Mutating a minibinder against 1,4-dihydroxy-2-naphthoyl-CoA hydrolase

Target, 1,4-dihydroxy-2-naphthoyl-CoA hydrolase: MIWTRTVTLAALNAMGTNNMVGLLDIRFDNLTEDTLEATMPVDGRTHQPFGLLHGGASVVLAETLGSVAGYLCCEGEQKVVGVEVNANHLRSVRSGRVRGICKALHLGGRHQVWQIDIVDEQGRLCCTSRLTTAIV

Starting binder: GKDYLNILLKREGKSLKIMVIMRRGGKETRIRMDNKANGEKEIYLVRIKDKKKAKKAKKILKKLKKAKSPEEANKLVDELIKVIEE

Modelled complex:
Amino acid sequence: MIWTRTVTLAALNAMGTNNMVGLLDIRFDNLTEDTLEATMPVDGRTHQPFGLLHGGASVVLAETLGSVAGYLCCEGEQKVVGVEVNANHLRSVRSGRVRGICKALHLGGRHQVWQIDIVDEQGRLCCTSRLTTAIV
Amino acid sequence: GKDYLNILLKREGKSLKIMVIMRRGGKETRIRMDNKANGEKEIYLVRIKDKKKAKKAKKILKKLKKAKSPEEANKLVDELIKVIEE
């Protein structure tokens, strides 16, 4: 188990009340020993102008997952800040919800690297992303 | 290094799944429990370092392993959460 904090799924979702996470209706719905998962709608809130999931919205989901996962691996008053995020957009999505699956590639004393893969409702890979965080 | 008790508790549908990870003297022990429980979907991730709380939690977890009904299991989950929040 990579997590070092006490948390509930309800508490994770309560964080999205008055911010971008809430505006995009990002919902955390699974936590395992080493992964964090969340979903995001594909609709007018997250569409690009031609009615497909905006690549930038996928990056918001990835950044959100990696930042929360990174925090859950910290102790005490430590926080994480995003340093770099990259993404490859591999498949268009027009509707439904996408699922982000976040897992650690590296858990260092000063930096973390997270892998976030985003799949459609059929489990097909739509975006693959990495987030580097710094522990502050 | 340090001793701890980690609990990953998942309630979804009619299922309650619990992973308990105990670290003592540098050794890690893993226990999985499956119970029936009703209620809203929830996941509790808990790390306990306090010896008093860990002892209380272990007693409740032993009762959970033997729980015979969803109602008993949910009651014991509520007791476990109260120990953690003390």

All structures and binding effects described here are predicted by computation, and none has been measured.

1. The first candidate carries M19V. In the starting design, our initial baseline, the binder's Met19 sits on strand 2 and only grazes the target's Glu33. M19V against this target: no appreciable predicted effect, so the baseline stays. The shorter valine rests against Glu33, as Leu8 now does, but the binder's Lys41 and Glu42 lose contacts. The gains and losses may cancel.

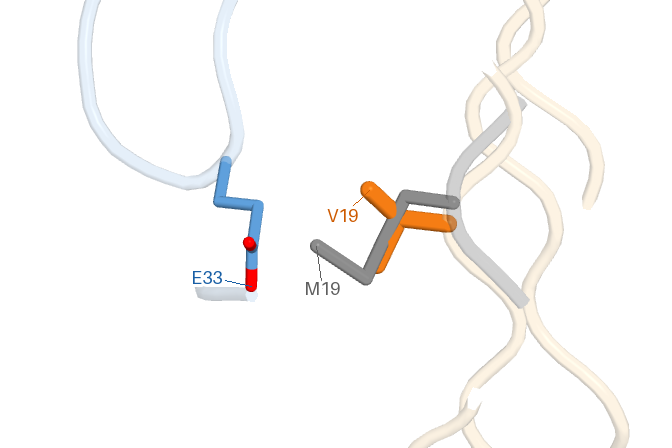
M19V beside the target's Glu33, with the old side chain gray, the new one orange and target residues blue. The close-ups each come from a single predicted structure, whose polar contacts are dashed; the text goes by what most predictions agree on, which may be fewer bonds.

2. N6R+L8D alters strand 1, where Asn6 touches the target's Met1 and Leu8 its Thr32. The predicted verdict is greatly reduced binding, and the baseline stands. Arg6 hydrogen-bonds to the target's Leu31 backbone, but Asp8 finds no steady partner and the binder's Lys10 loses its hydrogen bonds. A carboxylate may be a poor substitute for leucine so near the target's acidic Glu33, though either mutation could be responsible.

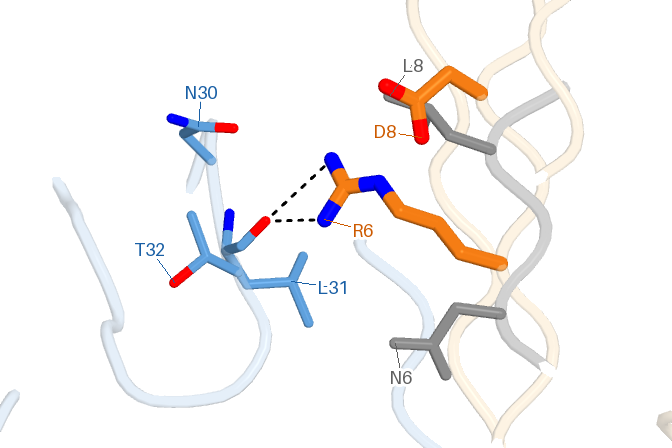
N6R+L8D near the target's Asn30, Leu31 and Thr32, with the old binder overlaid on the new pose.

3. N6L+I43K changes Asn6, which touches the target's Met1, and Ile43 on strand 4, which pairs backbones with the target's Leu9 and nestles against Leu9, Asn30 and Leu31. With these in place, the binder is predicted to bind far worse, and both are dropped. No reliable bound arrangement emerges. Putting a charge between the target's leucines is a plausible cost, but it is not tested alone.

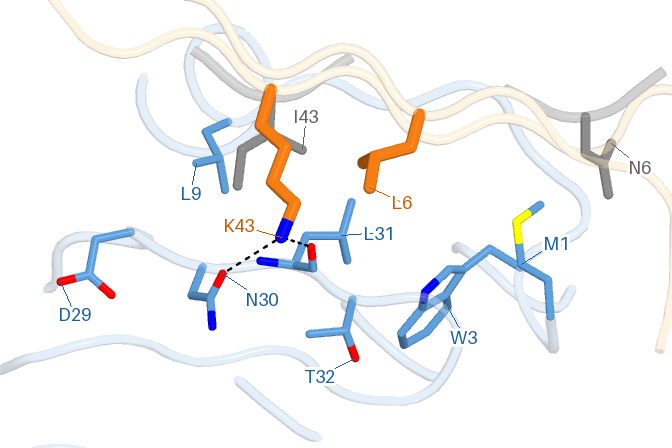
N6L+I43K with target residues including Met1, Leu9, Asn30 and Leu31.

4. In R30Q+V46I+R47E, Arg30 on strand 3 starts out salt-bridged to the target's Glu33. On strand 4, Val46 brushes the target's Thr6, while Arg47 touches Thr4 and hydrogen-bonds to Thr6 through its backbone. This combination against the target: strongly unfavorable in the prediction, so the baseline is retained. The binder's placement becomes uncertain. Removing both arginines may weaken its attraction to an acidic surface.

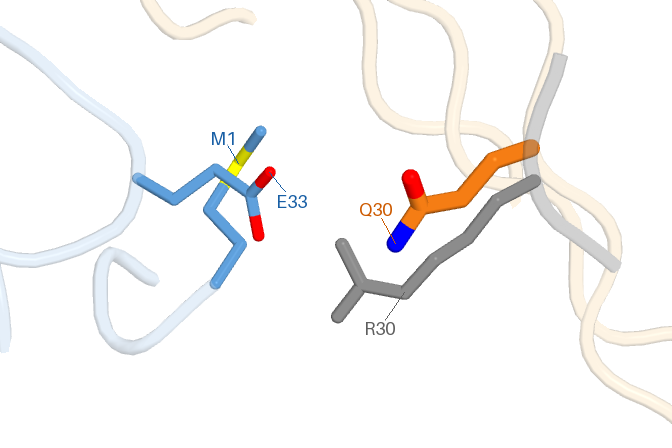
R30Q near the target's Met1 and Glu33, with the variant overlaid on the earlier design's pose.

5. I21V+R32K shortens Ile21 on strand 2, which touches the target's Met1, and replaces Arg32 on strand 3, which forms a salt bridge with the target's Glu33. The predicted verdict is improved binding, and this candidate becomes the baseline. Val21 still reaches Met1, while Lys32 makes no lasting contact. The contacts do not explain the gain, but the lost salt bridge appears dispensable.

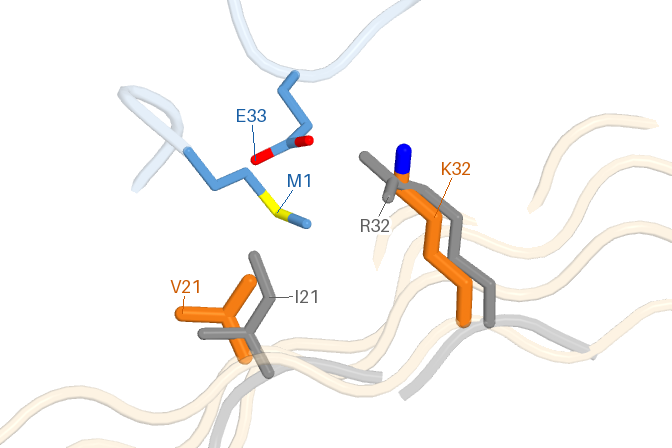
I21V+R32K with the target's Met1 and Glu33.

6. Y44I replaces a strand 4 tyrosine lying against the target's Thr8. With Y44I in place, the binder is expected to bind about the same, and the baseline is unchanged. Isoleucine keeps the contact, although the binder's Glu42 loses its hydrogen bonds to the target's backbone. The aromatic ring seems unnecessary here.

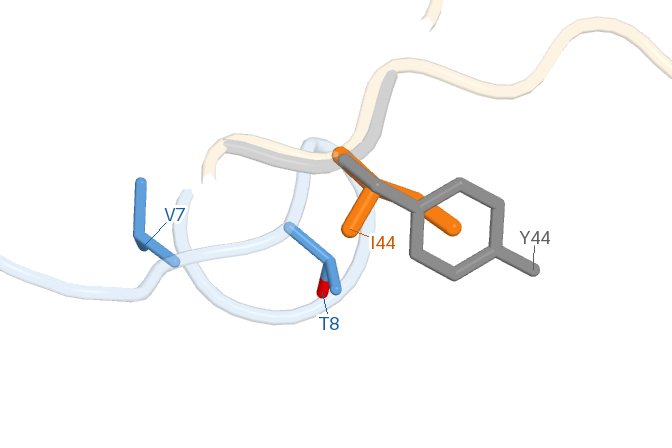
Y44I beside the target's Val7 and Thr8.

7. L45Q changes a strand 4 leucine that contacts the target's Trp3, Val7 and Leu31 and pairs backbones with Val7. L45Q against the target: predicted to be favorable, making this the new baseline. Gln45 preserves those contacts, and the binder's Lys41 and Val46 settle against the target's Leu9 and Thr6, while Glu42 and Arg47 lose hydrogen bonds. Glutamine's methylene groups may supply enough packing while its amide suits the nearby backbone, though no new hydrogen bond appears in this candidate.

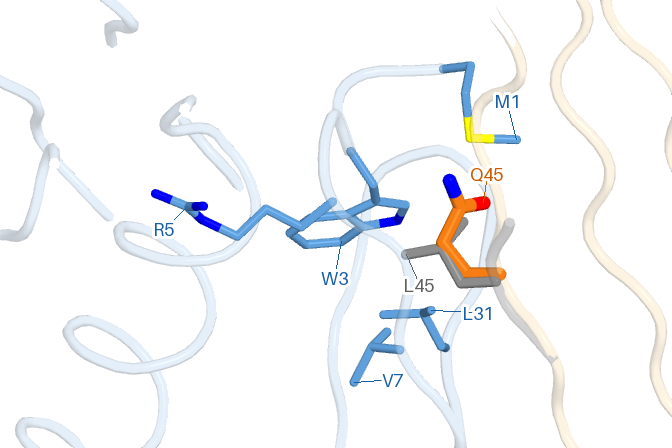
L45Q among target residues including Trp3, Val7 and Leu31.

8. K2H+Y4F+L8N combines two positions with no steady target contact and Leu8, which now touches the target's Met1, Leu31 and Thr32. The predicted verdict is sharply reduced binding, so the baseline holds. His2 and Phe4 remain unengaged. Asn8 hydrogen-bonds to the Leu31 backbone, while the binder's Lys10 loses its own bond there. Lost leucine packing is the likeliest cause, and hydrogen bonds regained along strand 4 apparently cannot compensate.

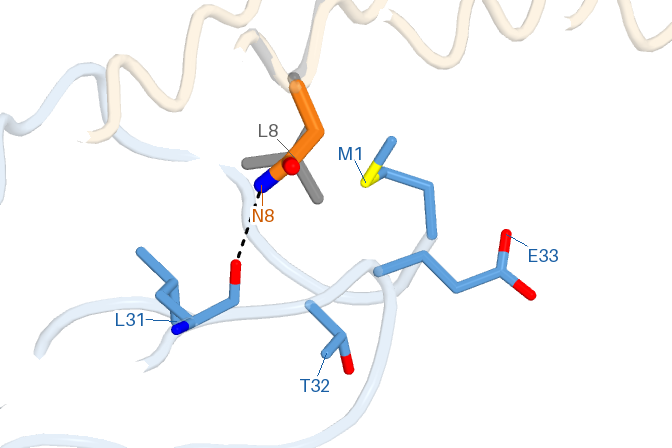
L8N with the target's Met1, Leu31, Thr32 and Glu33.

9. A54M enlarges an alanine in the binder's first helix that has no steady contact with the target. With A54M in place, predicted binding is about the same, and the mutation is left behind. Met54 also stays clear of the target, which probably explains the result, although the binder's Gln45 gains a hydrogen bond to the target's Trp3 backbone.

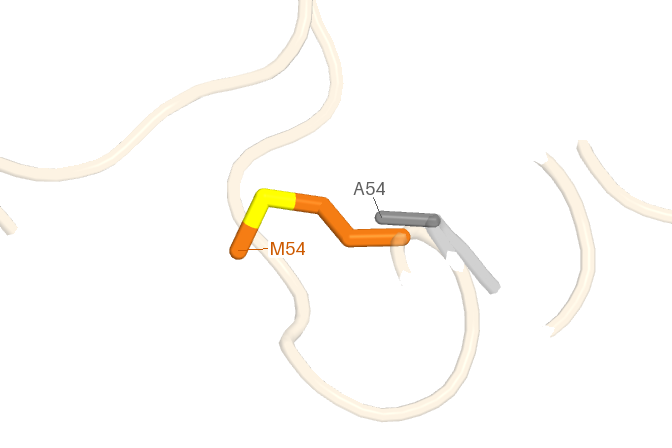
A54M, with no target residue close enough to draw.

10. R24K swaps a strand 2 arginine that lies outside the interface. R24K against the target: essentially no predicted effect, so the baseline stays. Lysine keeps the positive charge and likewise finds no partner, presumably leaving the target with the same surface to bind.

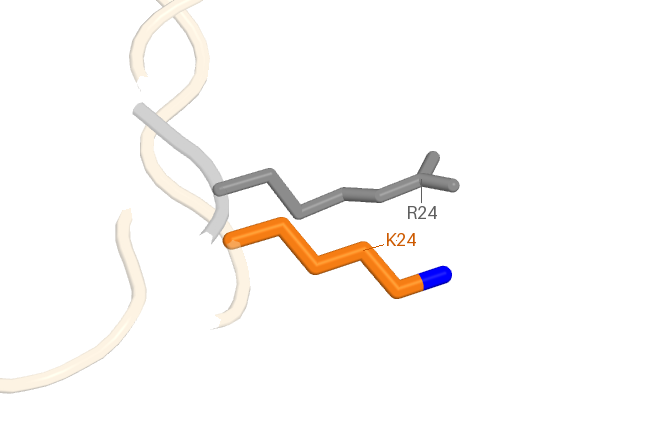
R24K, with no target residue near enough to show.

11. Y44I+V46A+K49R changes Tyr44 and Val46, which rest on the target's Thr8 and Thr6, and the loop residue Lys49, which forms a salt bridge with the target's Glu75. The predicted verdict is improved binding, and all three enter the baseline. Ile44 keeps its contact, and Ala46 only skims Thr6. Arg49 retains the salt bridge and adds a hydrogen bond to the target's Thr4 backbone, while the binder's Gln45 and Arg47 engage the target's Arg5. Arginine's broad guanidinium group can serve several partners, a plausible source of the gain. Y44I alone was neutral earlier, but neither of the other mutations is isolated.

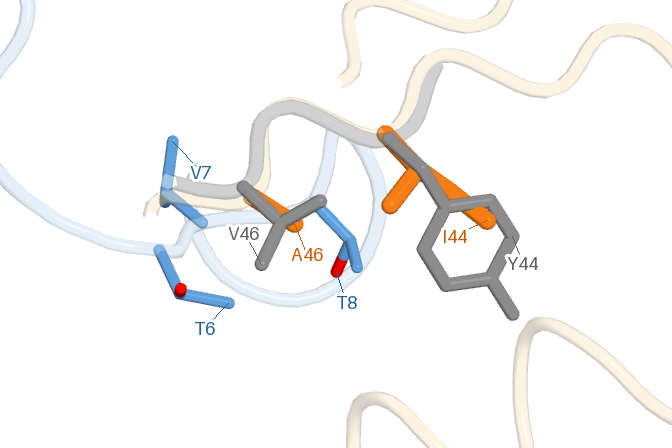
Y44I+V46A along the target's Thr6, Val7 and Thr8.

12. L8G+K41R alters Leu8, now against the target's Met1, Thr32 and Glu33, and the loop residue Lys41, which touches the target's Leu9 and hydrogen-bonds to its Asp29 backbone. With this pair in place, the binder is predicted to bind much worse, and the baseline stands. Gly8 loses the leucine's contacts, and Arg41 keeps the hydrogen bond but leaves Leu9. The binder's Lys10 again lets go of the target's Leu31, suggesting that Leu8 helps seat strand 1.

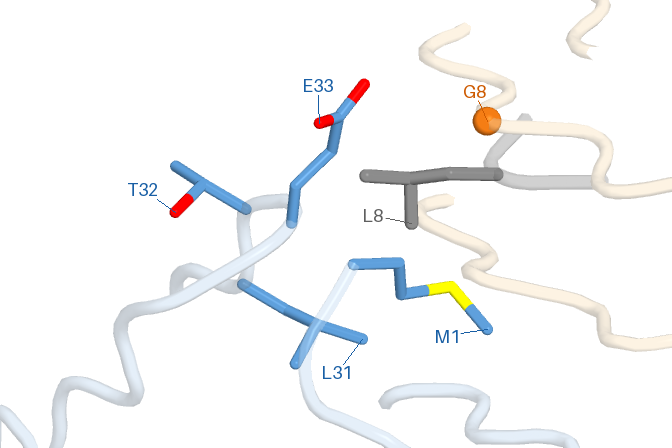
L8G with the target's Met1, Leu31, Thr32 and Glu33.

13. M19V+K58L changes Met19, which now lies against the target's Glu33, and Lys58, a helix residue away from the interface. This pair against the target: no clear predicted effect, and neither is kept. Val19 maintains the contact and Leu58 makes none, so the interface probably changes too little to matter.

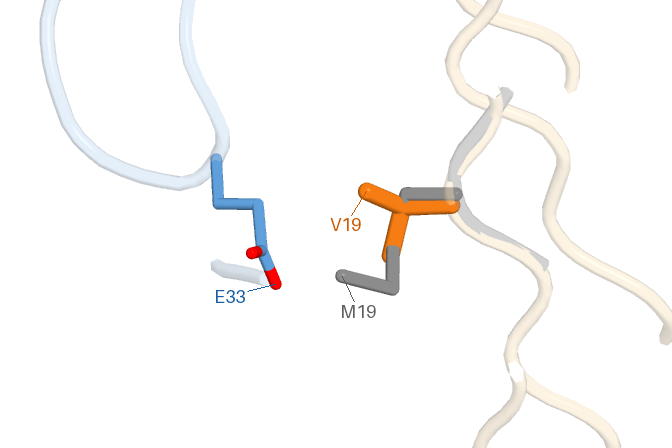
M19V next to the target's Glu33.

14. M19V alone is applied to the current baseline, where Met19 contacts the target's Glu33. The predicted verdict is unchanged binding, so methionine remains. This time valine scarcely reaches Glu33. Because the outcome is similar whether the contact is close or faint, it seems to contribute little.

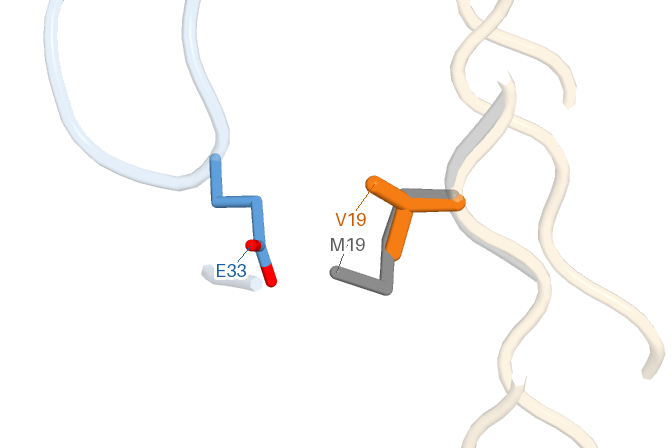
M19V and the target's Glu33.

15. K10N+R47E changes Lys10 on strand 1, which hydrogen-bonds to the target's Asn30 and Leu31 backbone, and Arg47, which runs along the target's Trp3 to Thr6. With both in place, the binder is expected to bind far worse, and the baseline is kept. Asn10 just grazes Asn30, Glu47 retains only the Thr4 contact, and the binder's Arg49 loses its bond to Thr4. The shorter side chains probably cannot reach the backbone carbonyls, and glutamate cannot donate hydrogen bonds to them.

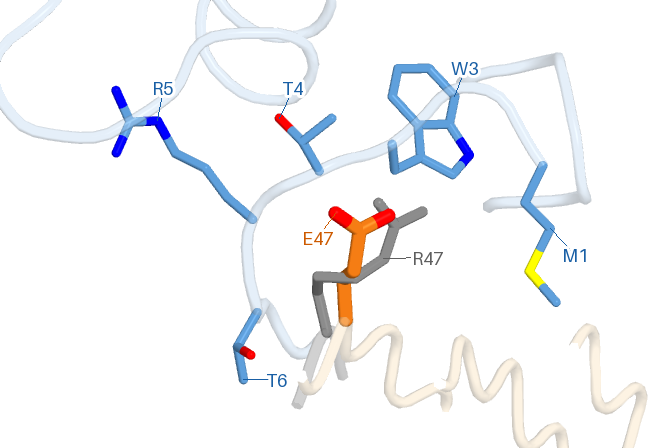
R47E beside the target's Met1 and Trp3 through Thr6.

16. K10Q+K41M+A46H replaces Lys10, bonded to the target's Asn30 and Leu31, Lys41, which meets its Leu9 and Asp29, and Ala46, in faint contact with its Thr6. This set against the target: predicted to be highly unfavorable, so it is discarded. The complex has no dependable predicted arrangement. Losing both lysines beside the acidic Asp29 may be responsible, though the bulkier histidine could also contribute.

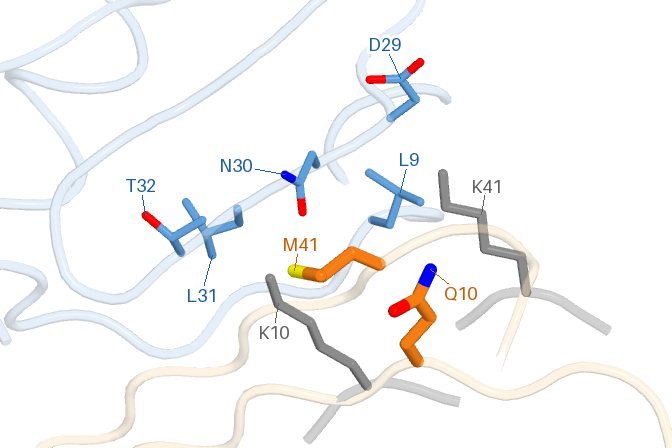
K10Q+K41M near the target's Leu9 and Asp29 through Thr32, with the variant overlaid on the earlier design's pose.

The best design is candidate 11, carrying I21V+R32K+Y44I+L45Q+V46A+K49R. It is predicted to bind far better than the starting binder, with a confidently modelled interface.

Final binder: GKDYLNILLKREGKSLKIMVVMRRGGKETRIKMDNKANGEKEIIQARIRDKKKAKKAKKILKKLKKAKSPEEANKLVDELIKVIEE

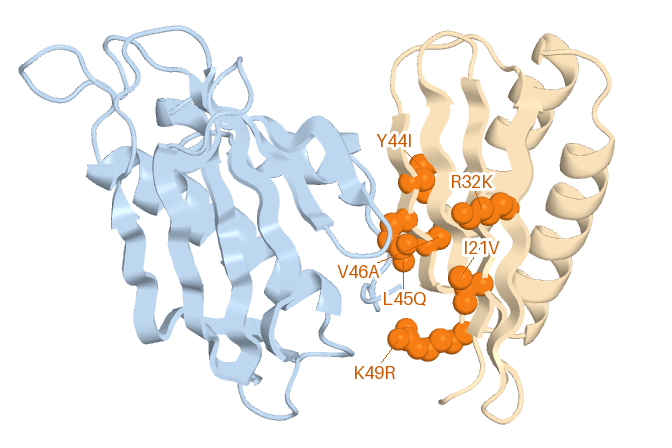
The final complex, with the target pale blue, the binder pale orange and side chains that differ from the start as orange spheres.

The predictions favor a binder whose strand 4 pairs with the target's backbone at Val7 and Leu9. Along that strand they favor hydrophobic Ile43 against Leu9, and glutamine over leucine at position 45, the only gain traced to a single mutation. On strand 1, they favor a bulky nonpolar Leu8 against the target's Met1, Thr32 and Glu33.

Around this core, the preferred side chains are long and positive: Lys10 and Lys41 for the target's Asp29 to Leu31, Arg30 for Glu33, Arg47 for Trp3 to Thr6, and Arg49 for Thr4 and Glu75. Binder positions 19, 24, 44, 54 and 58 tolerate the substitutions tried.

The predictions argue against small or polar residues at binder position 8, a charge at 43, and loss of the positive charge at 10, 30, 41 or 47. Each of these warnings comes from candidates with several mutations, so the blame on any single position remains an inference.